# Fitting an antibody Fv to the helices of a DUF2312 protein

The helical surface of this DUF2312 domain-containing protein from Mesorhizobium posed a mixed chemical problem. Aromatic and aliphatic side chains lay among acids, arginines and histidines, so a binder had to cover greasy groups without stranding charged ones away from water. All structures and binding changes described here were predicted by computation, and none was measured.

The target sequence: MRLPAMSLQEDIGRVEQHIREIEQRIERQRAVITQAEENGLPTDGPSNFLWFLKETLSLSRDHLARLLADEFRARDS

The starting Fv: VH: EVQLVQSGAEVKKPGESLKISCKGSGYTFTSSVIGWVRQMPGKGLEWMGIIFLRSSGTRYSPSFQGQVTISADKSITTAYLQWSSLKASDTAMYYCARLRLPGPPGDWILWGQGTLVTVSS VL: DIVMTQTPLSSPVTLGQPASISCRSSQSLQYSPNINKLSWLQQRPGQPPRLLIYEASNRASGVPDRFSGSGAGTDFTLKISRVEAEDVGVYYCMQTLQPLITFGGGTKVEIK

Modelled complex:
């Protein structure tokens, strides 16, 4: 049995929470990079992870924008 | 249903070029992360690299950096894996995979059927 | 790189008996408090890999409930409660936390 379809509002809420989690992870990752730099350690790995997080954030924000546009059209029709 | 369909098997000689393809659904495909995986005969899975289709941003595993090119053509919903000069050691099965979609937790991975590449004299 | 170590390499099992596969990562796979970016794949003979479990414990669509995943941080387990003939194949763990995606070495499950 498939799960019931989520409402548009539930989808928006889930994506907003995901974005907050990505933003928090980005801040933690910046601190990791800064500490590696201060200690003279390589930053290649941590920087690749930061790049991945930023790419993921961009896609998630586009997803949210599409959901919010759908919500707006539903309310104003 | 969403699927990834890869190009057919290839038989090549060392030194030849090759470009294999992975075609998916358009709107879902362009919001995806596509990866390429090598499986040498009788061996495990090896990650080769990834592409974010919207930005065309790419990253390669160190073993494959400079050895292959990952690219995409969004107009035909297709990702590519390309060699400029094949070696016999490139003989393997190659899979494309769609990693978790950006967004809420619970995203899943879809795999293509594989493309067998045979490189021999 | 996040190194994934998988044990055992081979798991011969009598039909109807359980199987258990372990995966250990060199770094925590915890993305957020309730999310670990660890997946389990099944590869039947001659077939492409198939997603079984995502985020450590969630079964993918169409996966029988005899498959279960557990664990967090650096230690993860896949269990098959009663092995069936169709479960023969190689099982891989896969981390999707970082862009250098990495796999465990694989565990071959076979009927003895």
């Amino acid at each position: 049995m498939r799960l019931p379809a989520m409402s548009l509002q539930e989808d928006i809420g889930r994506v907003e929470q995901h974005i907050r989690e990505i933003e928090q992870r980005i801040e933690r990752q910046r601190a990791v990079i800064t500490q590696a730099e201060e200690n003279g350690l390589p930053t290649d790995g941590p920087s690749n992870f930061l790049w991945f997080l930023k790419e993921t954030l961009s896609l998630s924000r586009d997803h949210l924008a599409r959901l919010l546009a759908d919500e707006f059209r539903a309310r104003d029709s | 249903e969403v699927q990834l369909v890869q190009s057919g098997a290839e038989v090549k000689k060392p030194g030849e070029s090759l470009k294999i393809s992975c075609k998916g659904s358009g709107y879902t495909f362009t919001s995806s992360v596509i990866g390429w995986v090598r499986q040498m005969p009788g061996k495990g899975l090896e990650w080769m690299g990834i592409i974010f289709l919207r930005s065309s941003g790419t990253r390669y595993s160190p073993s494959f950096q400079g050895q292959v090119t990952i690219s995409a053509d969004k107009s035909i919903t297709t990702a590519y894996l390309q060699w400029s000069s094949l070696k016999a050691s490139d003989t393997a099965m190659y899979y494309c995979a769609r990693l978790r979609l950006p967004g809420p937790p619970g995203d899943w991975i879809l795999w293509g059927q594989g493309t067998l590449v045979t490189v021999s004299s | 790189d996040i190194v994934m170590t998988q044990t055992p390499l081979s798991s011969p099992v009598t039909l109807g008996q359980p199987a258990s596969i372990s995966c250990r990562s060199s770094q925590s796979l915890q993305y957020s408090p309730n999310i670990n970016k660890l997946s389990w794949l099944q590869q039947r003979p001659g077939q492409p890999p198939r997603l079984l479990i995502y985020e450590a414990s969630n079964r993918a669509s169409g996966v029988p409930d005899r498959f279960s995943g557990s664990g967090a941080g650096t230690d993860f387990t896949l269990k098959i409660s009663r092995v069936e003939a169709e479960d023969v194949g190689v099982y891989y763990c896969m981390q999707t936390l970082q862009p250098l995606i990495t796999f465990g070495g694989g565990t071959k499950v076979e009927i003895k």

Residues are numbered sequentially along each chain. Each mutant was compared with the parent sequence, meaning the best design at that point.

## The aromatic patch and the surrounding loops

Heavy-chain p.Phe52Asn replaced a CDR-H2 ring that rested against target Trp51, Phe52, Glu55 and Leu59. What it produced was far weaker predicted binding. No reliable complex emerged, probably because a small polar amide could not replace the ring's broad nonpolar surface.

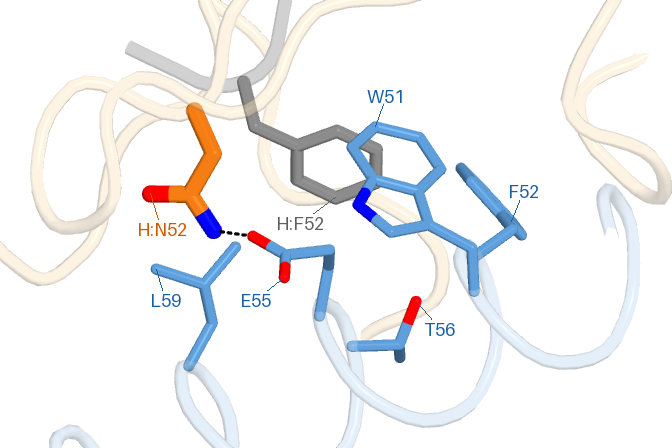
Heavy-chain p.Phe52Asn, with the old side chain gray, the new one orange, and target Trp51, Phe52, Glu55 and Leu59 blue. Dashes in these pictures mark polar contacts in a single prediction; the text goes by what most predictions agree on, which may be fewer bonds.

Light-chain p.Tyr31Phe removed the hydroxyl from a CDR-L1 residue that made a backbone hydrogen bond with target Arg28. Computationally, this mutant bound comparably to the parent sequence, which was retained. The phenylalanine lay against target His18 and Ile22, suggesting an even trade of polar contact for packing.

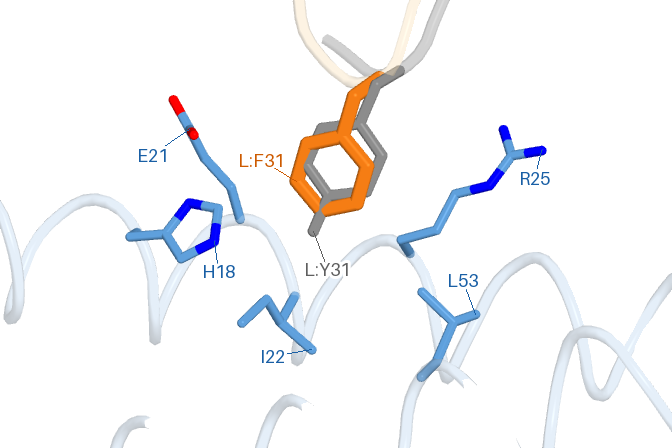
Light-chain p.Tyr31Phe with target His18, Glu21, Ile22 and Arg25.

Heavy-chain p.Pro104Glu put an acid in CDR-H3, where proline grazed target His18. So edited, the Fv was expected to bind about as strongly, and the mutation was left behind. The glutamate only brushed target His63, while heavy-chain Pro102 gained packing against target Ile22 and Thr56, apparently without net benefit.

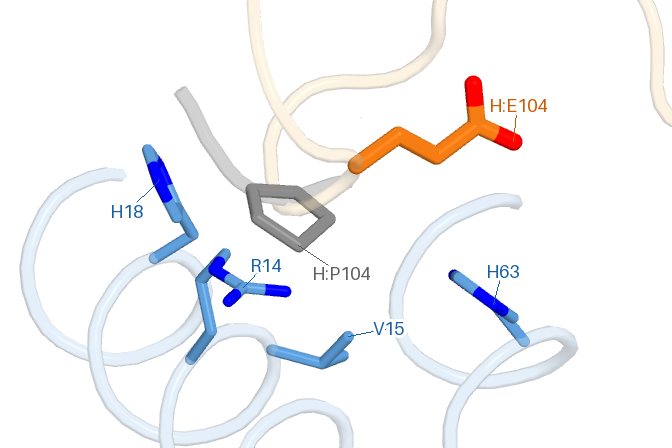
Heavy-chain p.Pro104Glu with target Arg14, Val15, His18 and His63.

Heavy-chain p.Pro102Asp changed another CDR-H3 proline, this one scarcely reaching target His63. The mutant was a keeper, predicted to bind better, and became the parent sequence. Aspartate packed against target Leu59 and His63 and made backbone hydrogen bonds with Ser60 and His63.

Nearby, heavy-chain Leu101 engaged target His18 and Phe52, although heavy-chain Ile50 lost its contact with the latter. Light-chain Gln30 also gained a backbone hydrogen bond with target Arg25. Releasing proline's constraint may have let CDR-H3 settle against the helices.

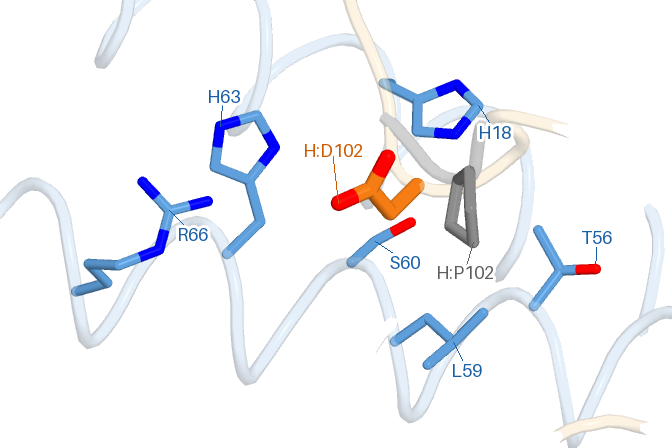
Heavy-chain p.Pro102Asp with target Leu59, Ser60, His63 and Arg66.

## The CDR-H1 and CDR-H2 surface

Heavy-chain p.Phe52Ile substituted a branched aliphatic group for the ring contacting target Trp51, Phe52, Glu55 and Leu59. The result was much weaker modelled binding, with no dependable placement on the target. Hydrophobicity alone seemed insufficient without the ring's reach and flat shape.

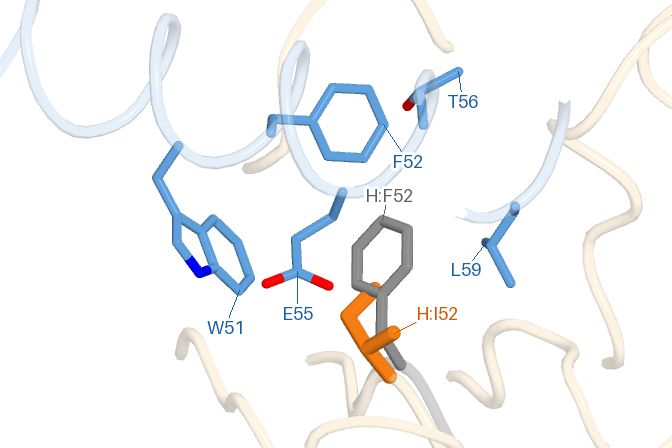
Heavy-chain p.Phe52Ile with target Trp51, Phe52, Glu55 and Leu59.

Heavy-chain p.Val33Leu lengthened a CDR-H1 side chain in marginal contact with target Leu59. In the calculations, it bound less well than the parent sequence. Leucine found no consistent partner, though heavy-chain Ile50 regained target Phe52. The extra bulk may have disturbed neighbouring loops, but the contacts offered no clear explanation.

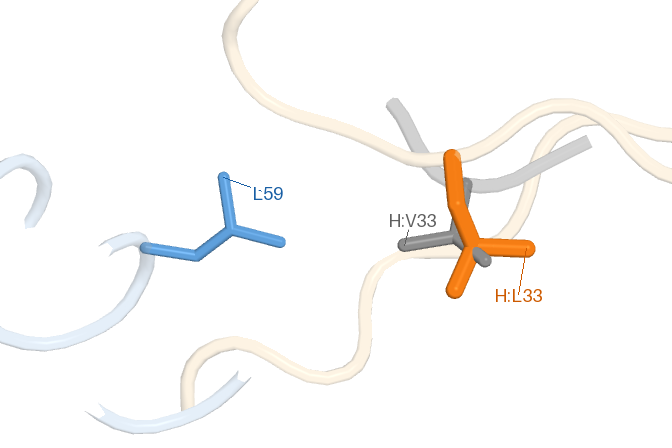
Heavy-chain p.Val33Leu beside target Leu59.

Heavy-chain p.Phe52Glu introduced a carboxylate where the ring met target Trp51, Phe52, Glu55 and Leu59. With this mutation, the Fv was expected to bind far less strongly. Its bound arrangement was uncertain, but losing aromatic packing while bringing an acid toward target Glu55 would plausibly be costly.

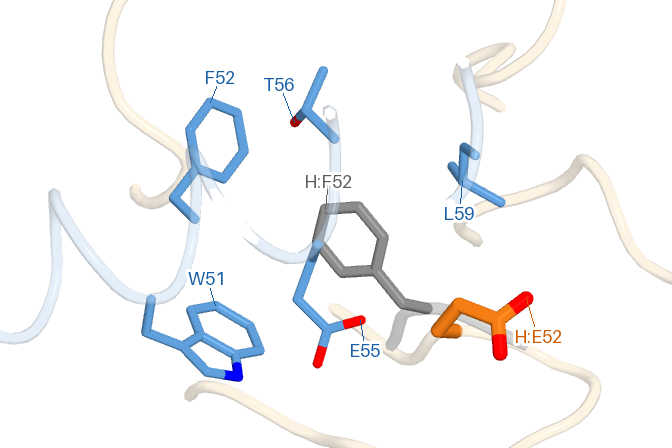
Heavy-chain p.Phe52Glu overlaid on the parent pose, with target Trp51, Phe52, Glu55 and Leu59.

Heavy-chain p.Val33Pro exchanged the valine skimming target Leu59 for a cyclic residue. This one earned its place, with better predicted binding, and joined heavy-chain Asp102 in the parent sequence. Proline touched the same leucine just as lightly, while light-chain Gln30 lost its bond with target Arg25 and light-chain Tyr31 lost contacts with target Glu21 and Ile22. The contacts did not explain the gain; proline perhaps favored a useful CDR-H1 conformation.

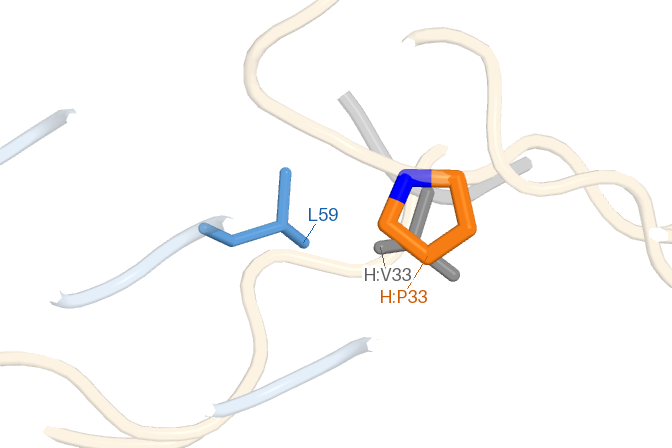
Heavy-chain p.Val33Pro beside target Leu59.

Heavy-chain p.Ser55Tyr enlarged a CDR-H2 residue that hydrogen-bonded to target Glu55. What followed was a steep fall in predicted binding. Tyrosine made no persistent target contact, and heavy-chain Arg54 lost its packing against target Leu59 and Asp62. A hydroxyl at the end of a bulky ring probably could not reach the spot that serine's had occupied.

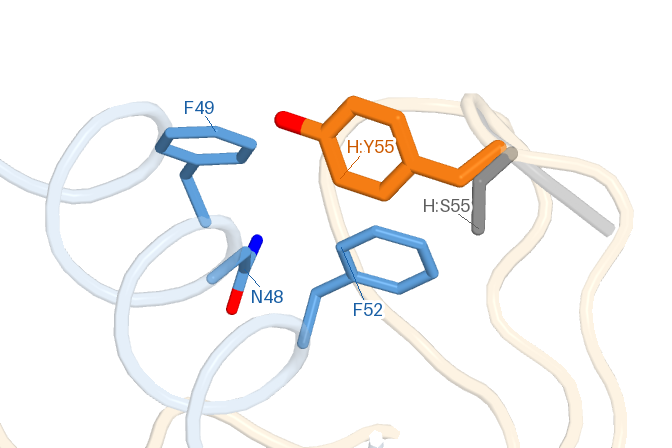
Heavy-chain p.Ser55Tyr, with the parent laid onto the mutant's pose, and target Asn48, Phe49 and Phe52.

Heavy-chain p.Arg54Lys altered a CDR-H2 residue that hydrogen-bonded to target Ser58, lay against Leu59 and Asp62, and formed a salt bridge with that aspartate. Computationally, the mutant compared favorably with the parent sequence and replaced it. Lysine preserved everything except the packing against target Asp62. Its slimmer tip may have delivered the charge more comfortably, although no new contact accounted for the gain.

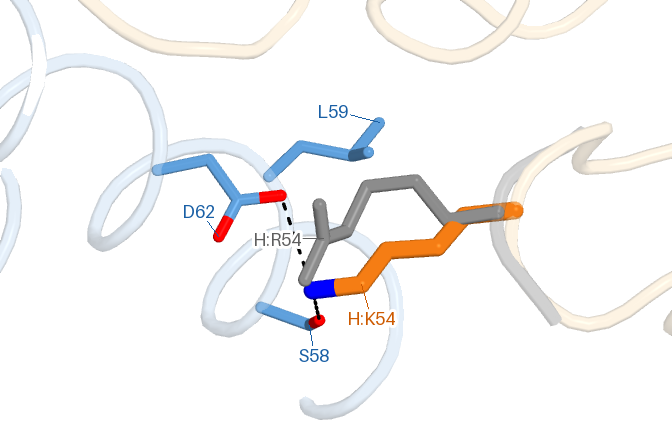
Heavy-chain p.Arg54Lys with target Ser58, Leu59 and Asp62.

## The light-chain side

Light-chain p.Gln30Glu placed a negative charge in CDR-L1, where glutamine just reached target Arg25. Edited this way, the Fv was predicted to bind about as strongly, and the parent sequence stood. Contact with the arginine remained glancing, presumably too loose for the opposite charges to help.

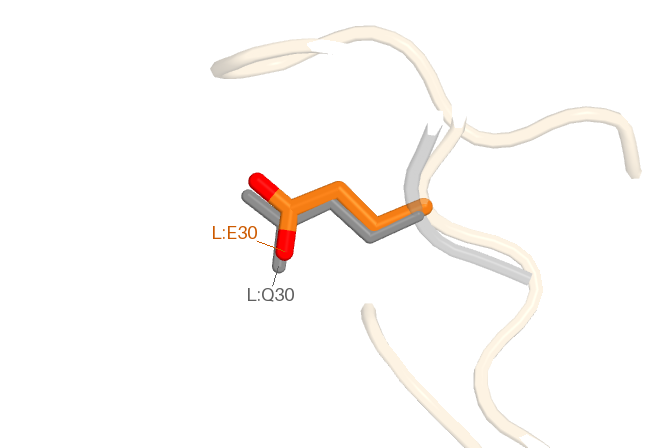
Close-up of light-chain p.Gln30Glu.

Light-chain p.Gln98Gly removed a CDR-L3 side chain that leaned on target Phe49. The prediction was no real gain or loss, so glutamine stayed. Glycine only skimmed target Phe49 and Phe52, suggesting that the original packing had contributed little.

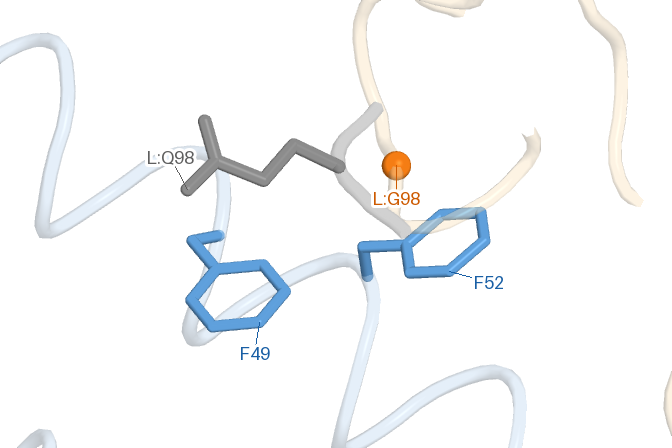
Light-chain p.Gln98Gly with target Phe49 and Phe52.

Light-chain p.Ser32Lys put a long, basic side chain in CDR-L1, where serine grazed target Glu21. It produced weaker predicted binding. Lysine did pack against that glutamate and form a salt bridge, but light-chain Pro99 lost its packing against target Asn48. The ion pair may not have repaid that loss and the cost of stripping water from its charges.

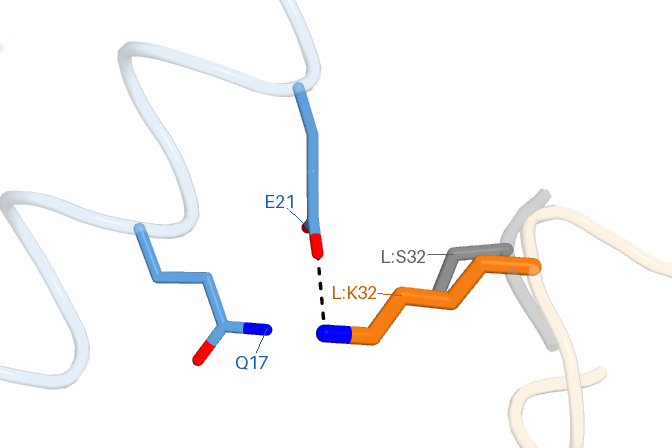
Light-chain p.Ser32Lys with target Gln17 and Glu21.

## CDR-H2 and CDR-H3 along the target helix

Heavy-chain p.Lys54Asp reversed the charge of the residue engaging target Ser58, Leu59 and Asp62. Computationally, this mutant bound far less well than the parent sequence, and no convincing complex formed. Since both arginine and lysine had paired with target Asp62, lost reach and charge repulsion were likely causes.

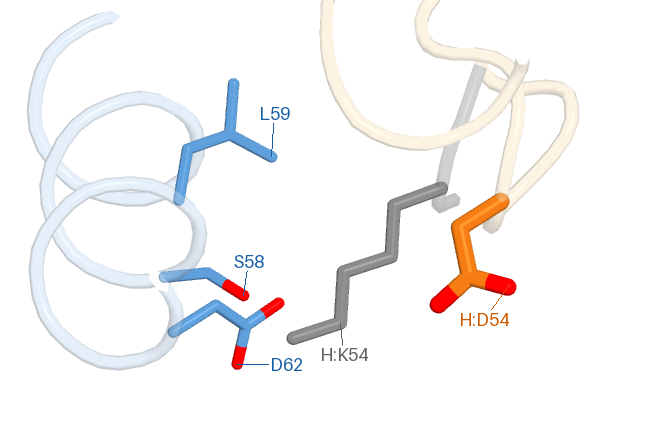
Heavy-chain p.Lys54Asp overlaid on the parent pose, with target Ser58, Leu59 and Asp62.

Heavy-chain p.Asp102Lys replaced an aspartate that packed against target Leu59 and His63, shared a backbone hydrogen bond with His63, and by now formed a salt bridge with target Arg66. With lysine there, the Fv was expected to bind much less strongly. It could not be placed reliably, perhaps because the longer, positive side chain fitted poorly and repelled that arginine.

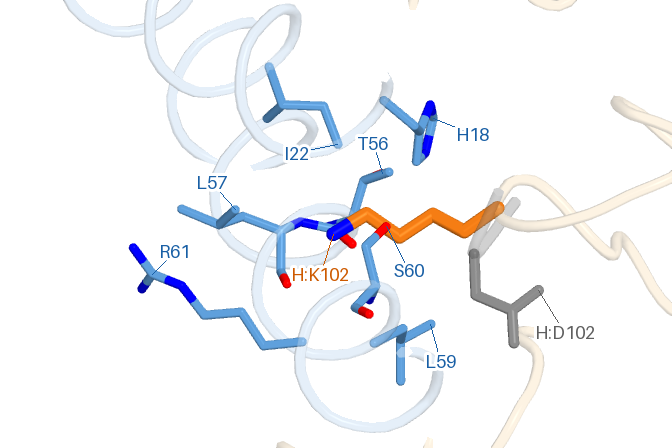
Heavy-chain p.Asp102Lys overlaid on the parent pose, with target His18, Thr56, Leu59 and Ser60.

Heavy-chain p.Gly57Leu added a side chain where CDR-H2 passed lightly over target Trp51 and Glu55. This was one to drop, with far worse predicted binding. Leucine packed against the tryptophan and heavy-chain Lys54 against target Asp62, but heavy-chain Pro104 lost its packing against target Val15. The fit may have depended on glycine's small size or backbone freedom.

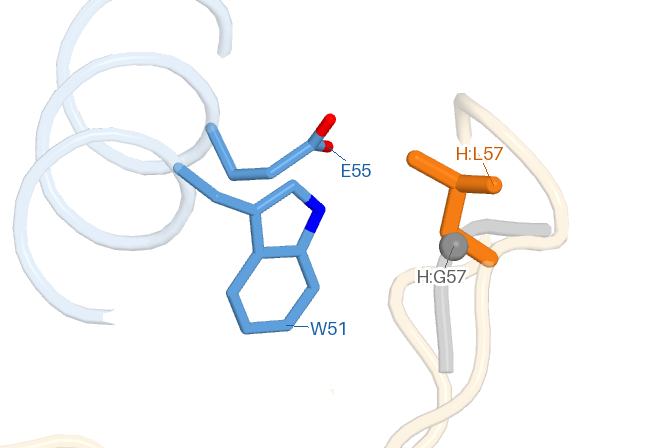
Heavy-chain p.Gly57Leu with target Trp51 and Glu55.

Heavy-chain p.Phe52Arg put a flexible cation in place of the ring nestled among target Trp51, Phe52, Glu55 and Leu59. It yielded far weaker computed binding and no trustworthy bound structure. Any attraction to target Glu55 apparently failed to make up for the lost ring.

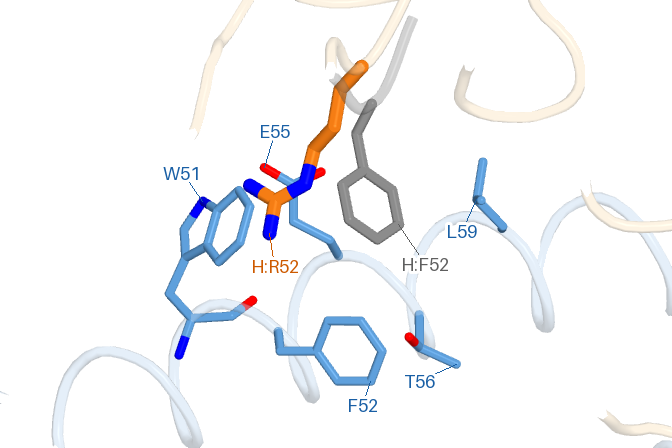
Heavy-chain p.Phe52Arg overlaid on the parent pose, with target Trp51, Phe52, Glu55 and Leu59.

## The interface as a whole

The best design carried heavy-chain p.Val33Pro/p.Arg54Lys/p.Pro102Asp. It was predicted to bind far better than the starting Fv, and its interface was modelled with confidence.

Its sequence: VH: EVQLVQSGAEVKKPGESLKISCKGSGYTFTSSPIGWVRQMPGKGLEWMGIIFLKSSGTRYSPSFQGQVTISADKSITTAYLQWSSLKASDTAMYYCARLRLDGPPGDWILWGQGTLVTVSS VL: DIVMTQTPLSSPVTLGQPASISCRSSQSLQYSPNINKLSWLQQRPGQPPRLLIYEASNRASGVPDRFSGSGAGTDFTLKISRVEAEDVGVYYCMQTLQPLITFGGGTKVEIK

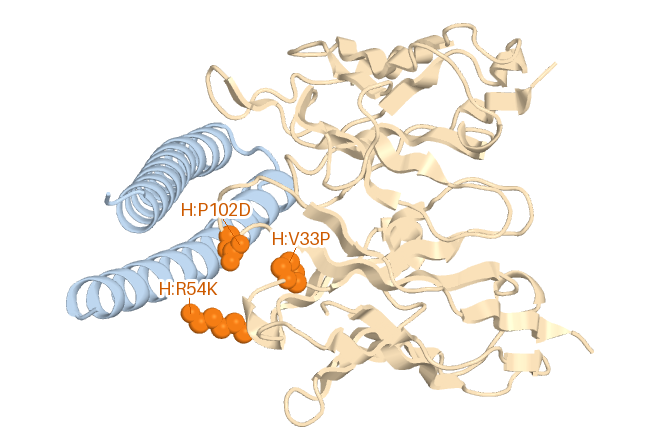
The final complex, with the target pale blue, the binder pale orange, and side chains differing from the start as orange spheres.

The predictions favored an interface carried by the heavy chain. They called for heavy-chain Phe52 against target Trp51, Phe52 and Leu59, where polar, aliphatic, acidic and basic replacements all fared badly. Around it they preferred matched charges, with heavy-chain Lys54 facing target Asp62 and heavy-chain Asp102 near target His63 and Arg66. Compact residues suited the adjoining heavy-chain positions: Pro33, Gly57, and Ser55 bonded to target Glu55. CDR-H3 added backbone hydrogen bonds to target His18 through Leu101 and Gly103.

The light chain covered target Arg25, Asn48, Phe49 and Phe52, and tolerated the substitutions tried at its positions 30, 31 and 98. The predictions argued against removing the heavy-chain Phe52 ring, reversing either matched charge, or adding bulk at heavy-chain positions 33, 55 and 57. They also disfavored lysine at light-chain position 32, despite its salt bridge.